# An antibody Fv against a halobacterial BolA protein

The target is a BolA family protein from Halobacteria, possibly a single domain of it. The site spans a helical face, the neighbouring strands and an adjoining loop.

Target sequence: MDSAEVEAQIESEIPDATATVSLPRTPDENHEDSHFAAVIVSPAFENKSLVEQHELVYDALGDAMTTEIHALEMKTYTPDEYDQTASVE

Starting Fv: VH: QVQLVQSGAEVKKPGSSVKVSCKASGGTFSIYFMHWVRQAPGQGLEWMGEIFPLRDITDYNQRFKGRVTITADESTSTAYMELSSLRSEDTAVYYCARGLNPYYTGVLDIWGQGTLVTVSS VL: DIVMTQTPLSLSVTPGQPASISCRSSQSLLNIFGSFSLHWYLQKPGQSPQLLIYEASNRASGVPDRFSGSGSGTDFTLKISRVEAEDVGVYYCMQHLAFTITFGQGTKLEIK

Every structure and binding outcome here comes from prediction, and none has been measured. Binder residues are labelled heavy or light and numbered sequentially along each chain, without an antibody numbering scheme.

At the start, the heavy chain meets the helices around target Val51, Tyr58 and Met65. CDR-L1 lies over the strands, and CDR-L3 faces the loop carrying target Arg25 and His31. Each variant is built on the best design so far, the template, and compared with it.

## The light chain against the loop and strands

Mutating light Phe99 to Arg in CDR-L3 weakens predicted binding. The phenylalanine rests against target Arg25 and His31, whereas the mutant cannot be placed reliably. Losing a flat packing surface and putting a positive charge beside target Arg25 could both contribute.

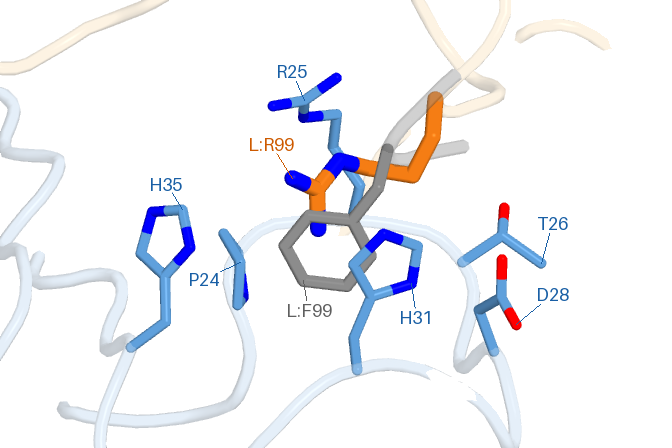
Light Phe99 to Arg, with the old side chain gray, the new one orange, and target residues, including Arg25, His31 and His35, blue. Only one of the repeated predictions is pictured each time, with dashes for its possible hydrogen bonds; a bond that most other predictions lack is treated as absent in the text.

The variant with light Phe33 to Asp in CDR-L1 is predicted to bind about as well as the template, which is retained. Packing against target Val39, Met74 and Lys75 gives way to a salt bridge with that lysine. Elsewhere, heavy Tyr103 gains a backbone hydrogen bond to target Met74, while light His96 loses its packing on target Arg25. The gains and losses appear to cancel.

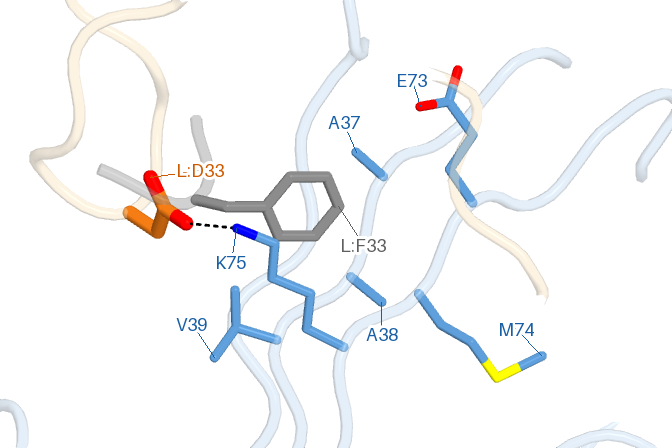
Light Phe33 to Asp beside target Val39, Met74 and Lys75.

Incorporating heavy Ile31 to Met, heavy Thr105 to Asn, light Leu97 to Phe and light Phe99 to Thr is expected to reduce affinity. In the template, heavy Ile31 sits on target Val51, while heavy Thr105 and light Leu97 only graze target Arg25. No dependable pose emerges. Losing the light Phe99 ring is a plausible cause, but its share cannot be separated.

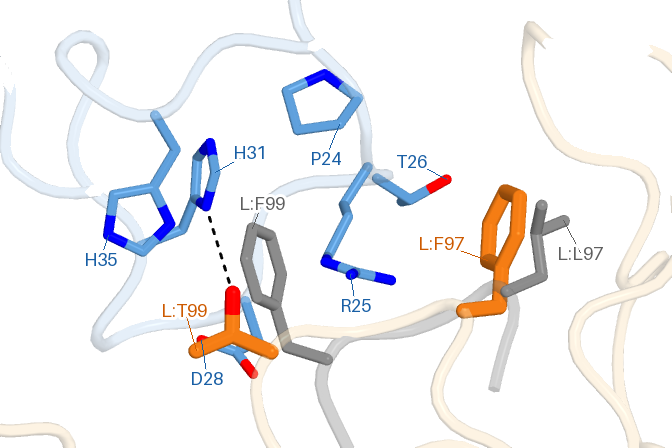
Light Phe99 to Thr and Leu97 to Phe near target Arg25, His31 and His35.

Together, heavy Ile31 to Thr, light Ile32 to Ser, light Glu55 to Trp and light Phe99 to Gly greatly weaken predicted binding. They remove hydrophobic side chains that cover target Val51, Ala37, Arg25 and His31, along with the CDR-L2 carboxylate that pairs with target Lys75. The pose becomes uncertain, perhaps because so many supports go at once.

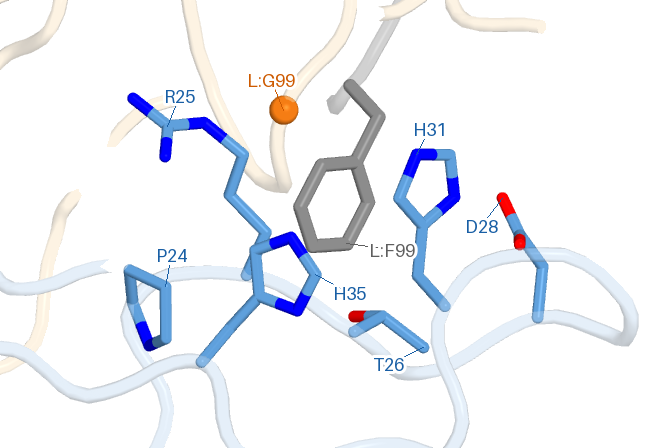
Light Phe99 to Gly, laid onto the template's pose, near target Arg25 and His31.

## CDR-H3, CDR-H2 and their light chain neighbours

With heavy Tyr103 to Arg and light Glu55 to Met, the Fv is a worse predicted binder than the template. The CDR-H3 tyrosine lies against target His54 and Tyr58, and the glutamate pairs with target Lys75. There is no trustworthy new pose, but adding a positive charge and removing a negative one near that lysine is probably unfavorable.

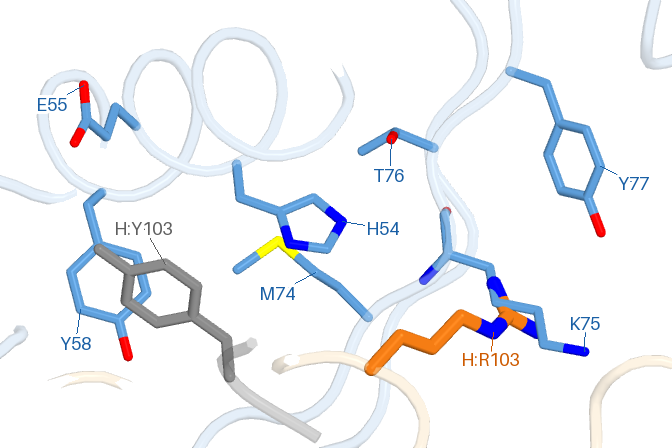
Heavy Tyr103 to Arg, laid onto the template's pose, among target His54, Tyr58 and Lys75.

Introducing heavy Thr105 to Phe in CDR-H3 is expected to leave affinity about the same. Threonine only brushes target Arg25 and Glu73, whereas the ring packs along target Glu73, Met74 and Lys75. The pose shifts, however, and heavy Ile57 and light Ile32 lose their packing on target His70 and Ala37, which may offset the gain. The mutation is not kept.

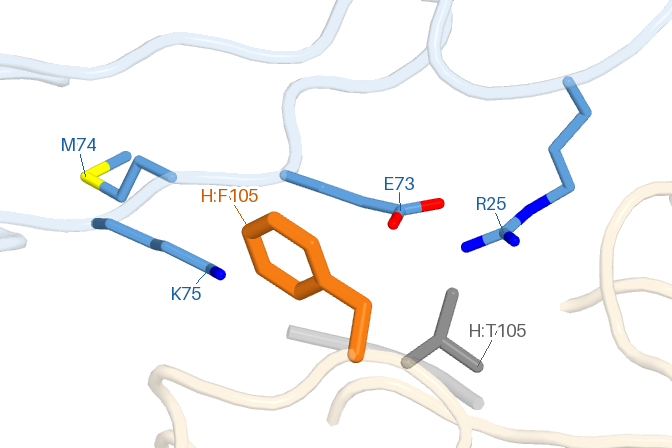
Heavy Thr105 to Phe by target Glu73, Met74 and Lys75, with the old binder laid onto the new pose.

Pairing heavy Asp59 to Val with light His96 to Gln weakens modelled binding. Both original residues hold the target loop: the CDR-H2 aspartate hydrogen bonds to target His31, and the CDR-L3 histidine leans on target Arg25. A valine side chain cannot make that bond, but with no reliable pose, either mutation could be responsible.

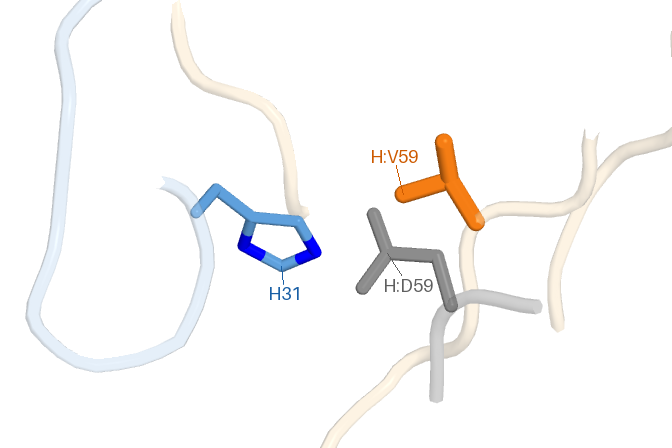
Heavy Asp59 to Val next to target His31.

The variant combining heavy Tyr103 to Phe, heavy Thr105 to Tyr, light Ile32 to Thr and light Ala98 to Trp is predicted to bind worse than the template. It removes a hydroxyl near target His54, reduces the hydrophobic cover of target Ala37, and puts large rings where small residues skim target Arg25. Crowding is possible, though the pose is too uncertain to show it.

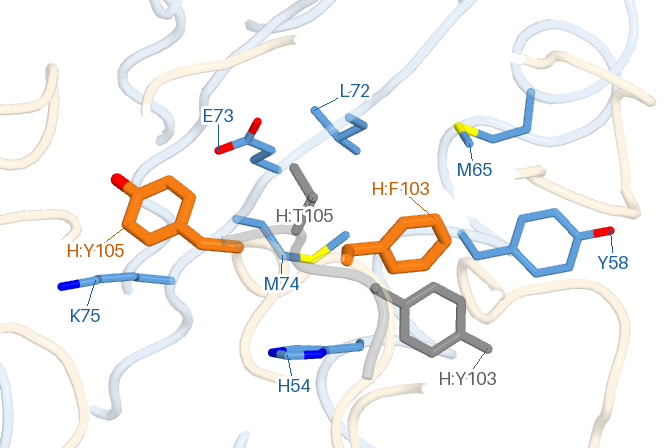
Heavy Tyr103 to Phe and Thr105 to Tyr near target His54, Tyr58 and Glu73.

Incorporating heavy Asp59 to Pro and light Ser35 to Thr leaves computed affinity essentially unchanged, so the starting design remains the template. The hydrogen bond to target His31 goes, and proline merely grazes target Asn30. Light position 35 loses a marginal contact with target Lys75. In the shifted pose, heavy Arg55 gains packing on target His70 and heavy Ile31 loses it on target Val51. These contacts do not clearly explain the tolerance.

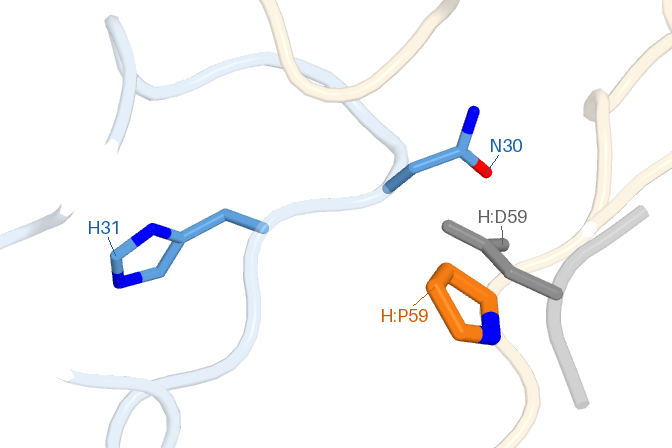
Heavy Asp59 to Pro beside target Asn30 and His31.

The combination of heavy Ile57 to Gln, heavy Tyr103 to Asp, heavy Thr105 to Arg and light Ala98 to Glu strengthens predicted binding and becomes the template. Where tyrosine lay on target His54 and Tyr58, heavy Asp103 hydrogen bonds to target His54 and the Thr76 backbone, and packs against target Leu50 and Lys75. Heavy Arg105 forms a salt bridge with target Glu73, although it approaches the like charge of target Arg25.

Heavy Gln57 preserves the packing on target His70, light Glu98 stays peripheral, and heavy Ile31 and Phe52 now cover target Tyr58. Better polar matching in CDR-H3 is a reasonable reading, but no single mutation can take the credit.

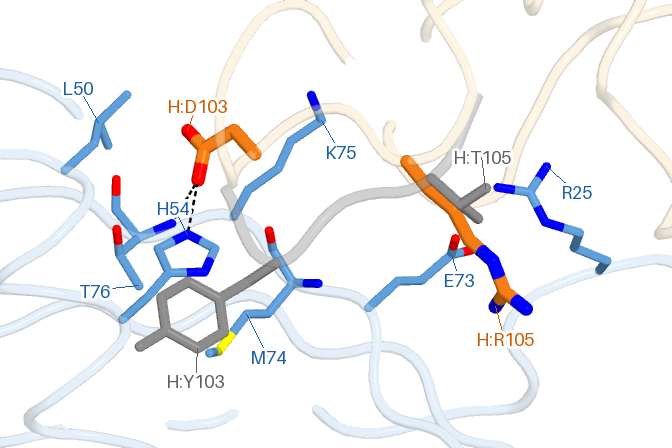
Heavy Tyr103 to Asp and Thr105 to Arg among target His54, Glu73, Lys75 and Thr76, with the old binder laid onto the new pose.

## The heavy chain across the helices, loop and strands

With heavy Phe33 to Ala and heavy Leu54 to Lys, the Fv is a better predicted binder than the template, and both mutations carry forward. The CDR-H2 lysine lies on target Tyr58 as leucine did and adds a salt bridge to target Glu55, so its aliphatic stem and charged tip each find a partner. In CDR-H1, alanine gives up only a faint contact with target Leu72. Heavy Arg105 loses both its salt bridge and its closeness to target Arg25. Either mutation may drive the gain.

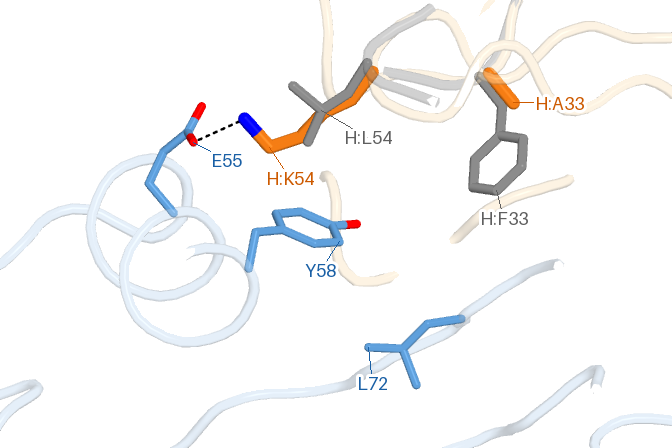
Heavy Leu54 to Lys and Phe33 to Ala with target Glu55, Tyr58 and Leu72.

Introducing heavy Asn101 to Ser in CDR-H3 is expected to reduce affinity. Both side chains scarcely reach target Leu50, but nearby heavy Asp103 loses its hydrogen bond to the target Thr76 backbone. The asparagine may therefore help hold the loop in shape.

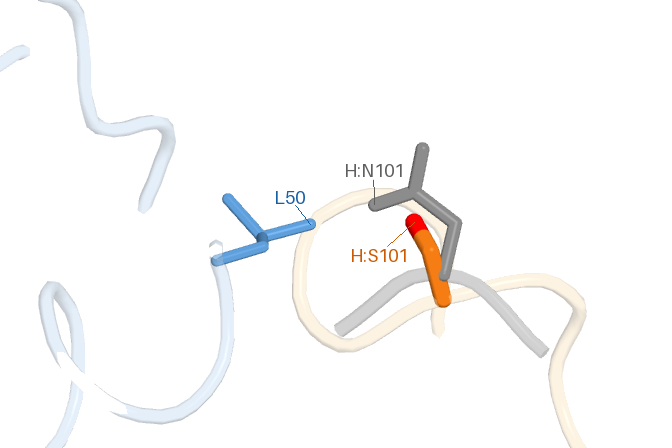
Heavy Asn101 to Ser near target Leu50.

Mutating heavy Asp59 to Asn sharply weakens predicted binding. Aspartate packs against and hydrogen bonds to target His31, while the similarly sized amide yields no convincing pose. Charge may matter in this arrangement, yet proline was tolerated on the earlier template with a shifted pose, so a carboxylate is not a universal requirement.

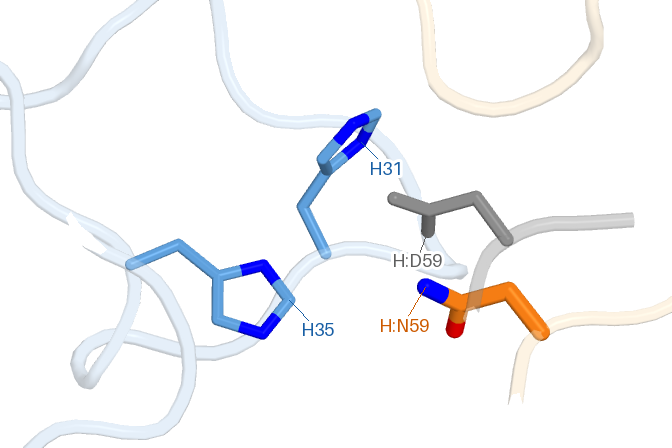
Heavy Asp59 to Asn beside target His31 and His35.

The heavy Asp103 to Glu variant is modelled as a worse binder than the template. Glutamate keeps the bond to the target Thr76 backbone and gains a salt bridge with target Lys75, but loses the hydrogen bond to target His54. CDR-H2 also rearranges its bonds, with heavy Arg55 releasing the backbone of target Met65 and Ile69 for that of Tyr58. The extra methylene seems to cost more in fit than the ion pair returns.

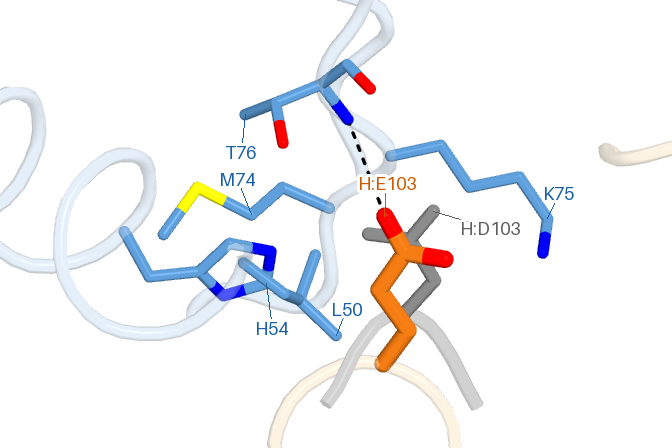
Heavy Asp103 to Glu among target His54, Lys75 and Thr76.

Incorporating heavy Tyr32 to Lys, heavy Lys54 to Asp, heavy Tyr104 to Trp and light His96 to Asp is predicted to reduce affinity severely. Heavy Trp104 reaches target Glu73, and light Asp96 keeps a backbone hydrogen bond to target Arg25 but loses the packing. Heavy positions 32 and 54 disengage, and heavy Ile31 and Phe52 lose their hold on target Val51 and Tyr58. Repulsion between heavy Asp54 and target Glu55 may contribute to this retreat from the helix.

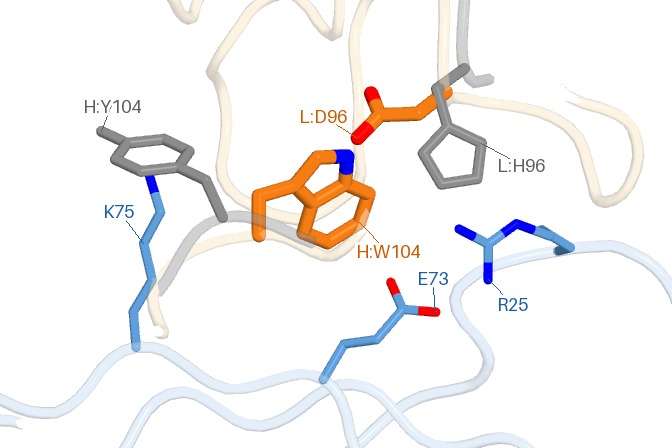
Heavy Tyr104 to Trp and light His96 to Asp with target Arg25, Glu73 and Lys75.

## Around target Tyr58

Mutating heavy Arg55 to Tyr in CDR-H2 greatly strengthens predicted binding, and this becomes the template. Arginine hydrogen bonds to the backbone of target Met65 and Ile69 and lies along target Met65, Thr66 and His70. Tyrosine gives up those bonds and nestles against target Tyr58, Met65 and Thr66, while heavy Gln57 gains a bond to the target His70 backbone. This largely nonpolar patch probably suits a rigid ring better than a flexible, charged chain that is costly to desolvate.

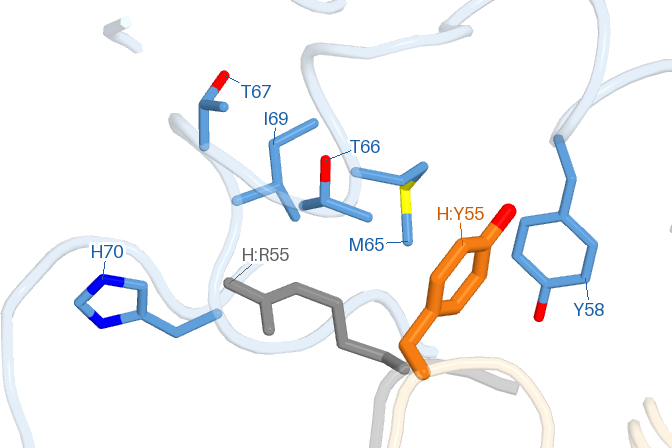
Heavy Arg55 to Tyr among target Tyr58, Met65, Thr66 and His70.

The variant with heavy Tyr55 to Asn, heavy Pro102 to Thr, heavy Arg105 to His and light His96 to Trp is a far worse predicted binder than the template. It adopts a different pose. Heavy position 55 leaves the target Tyr58 patch for target His70, and heavy position 102 moves from target Leu50, Val51 and His54 to Tyr58, Met65 and Leu72. Heavy His105 bonds to target Arg25 instead of the Leu72 backbone, and light Trp96 finds no lasting partner. The new hydrogen bonds apparently cannot replace the lost packing.

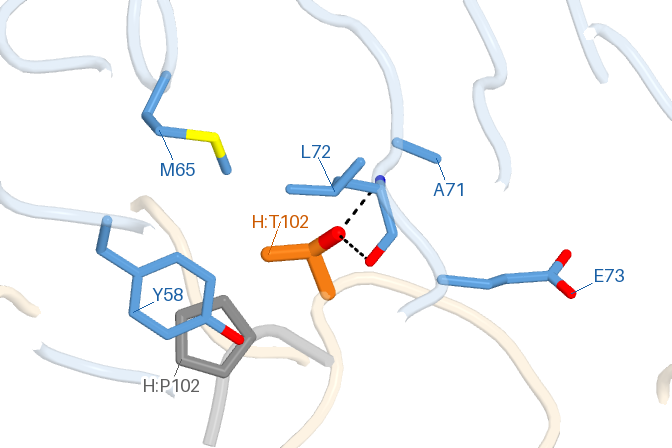
Heavy Pro102 to Thr near target Tyr58, Met65 and Leu72, with the old binder laid onto the new pose.

Introducing heavy Ser30 to Phe and heavy Ile31 to Val in CDR-H1 is expected to reduce affinity. Phenylalanine, like serine, only brushes target Glu55. Valine still covers target Val51 but falls short of target Tyr58, which isoleucine reaches. That shortening is a plausible cause, although it is not tested alone.

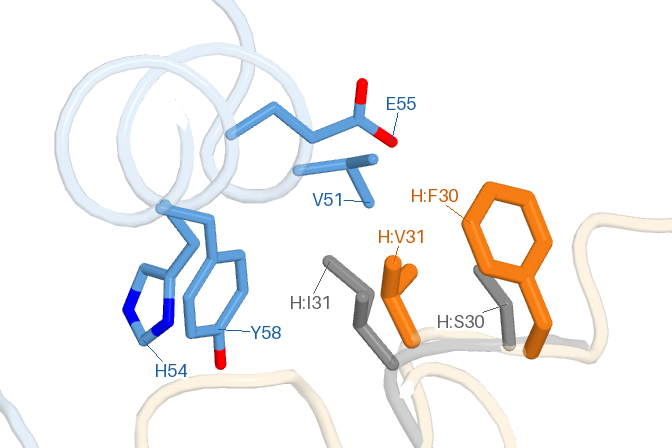
Heavy Ile31 to Val and Ser30 to Phe along target Val51, Glu55 and Tyr58.

## The whole interface

The best design is the template that took in heavy Arg55 to Tyr, and it is predicted to bind far better than the start. It also carries heavy Phe33 to Ala, Leu54 to Lys, Ile57 to Gln, Tyr103 to Asp and Thr105 to Arg, plus light Ala98 to Glu.

Final Fv: VH: QVQLVQSGAEVKKPGSSVKVSCKASGGTFSIYAMHWVRQAPGQGLEWMGEIFPKYDQTDYNQRFKGRVTITADESTSTAYMELSSLRSEDTAVYYCARGLNPDYRGVLDIWGQGTLVTVSS VL: DIVMTQTPLSLSVTPGQPASISCRSSQSLLNIFGSFSLHWYLQKPGQSPQLLIYEASNRASGVPDRFSGSGSGTDFTLKISRVEAEDVGVYYCMQHLEFTITFGQGTKLEIK

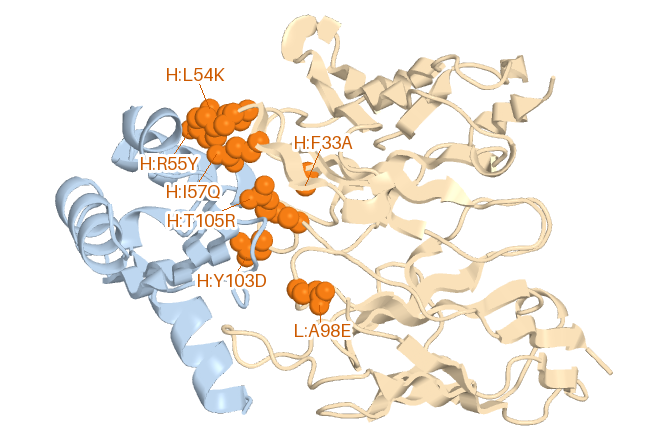
The final complex, with the target pale blue, the binder pale orange and side chains that differ from the start as orange spheres.

On the target's helices, the predictions favor close nonpolar packing. The clearest case is tyrosine at heavy position 55, against target Tyr58, Met65 and Thr66. Heavy Ile31, Phe52 and Pro102 extend that cover, and heavy Lys54 supplies a positive charge for target Glu55, though these are not tested individually. Between helix and strand, the favored residue is a short acid, heavy Asp103, reaching target His54 and Thr76, with heavy Asn101 retained nearby.

At the target loop, the predictions favor the ring of light Phe99 against target Arg25 and His31 and, in this pose, heavy Asp59 beside that histidine. The strand face seems more permissive, accepting either a ring or an acid at light position 33.

The models disfavor arginine at light position 99, and combinations that strip packing from the helix or put an acid opposite target Glu55. Even conservative mutations at heavy positions 59, 101 and 103 lower predicted affinity, so chemical similarity is a poor reason to assume a substitution there is safe.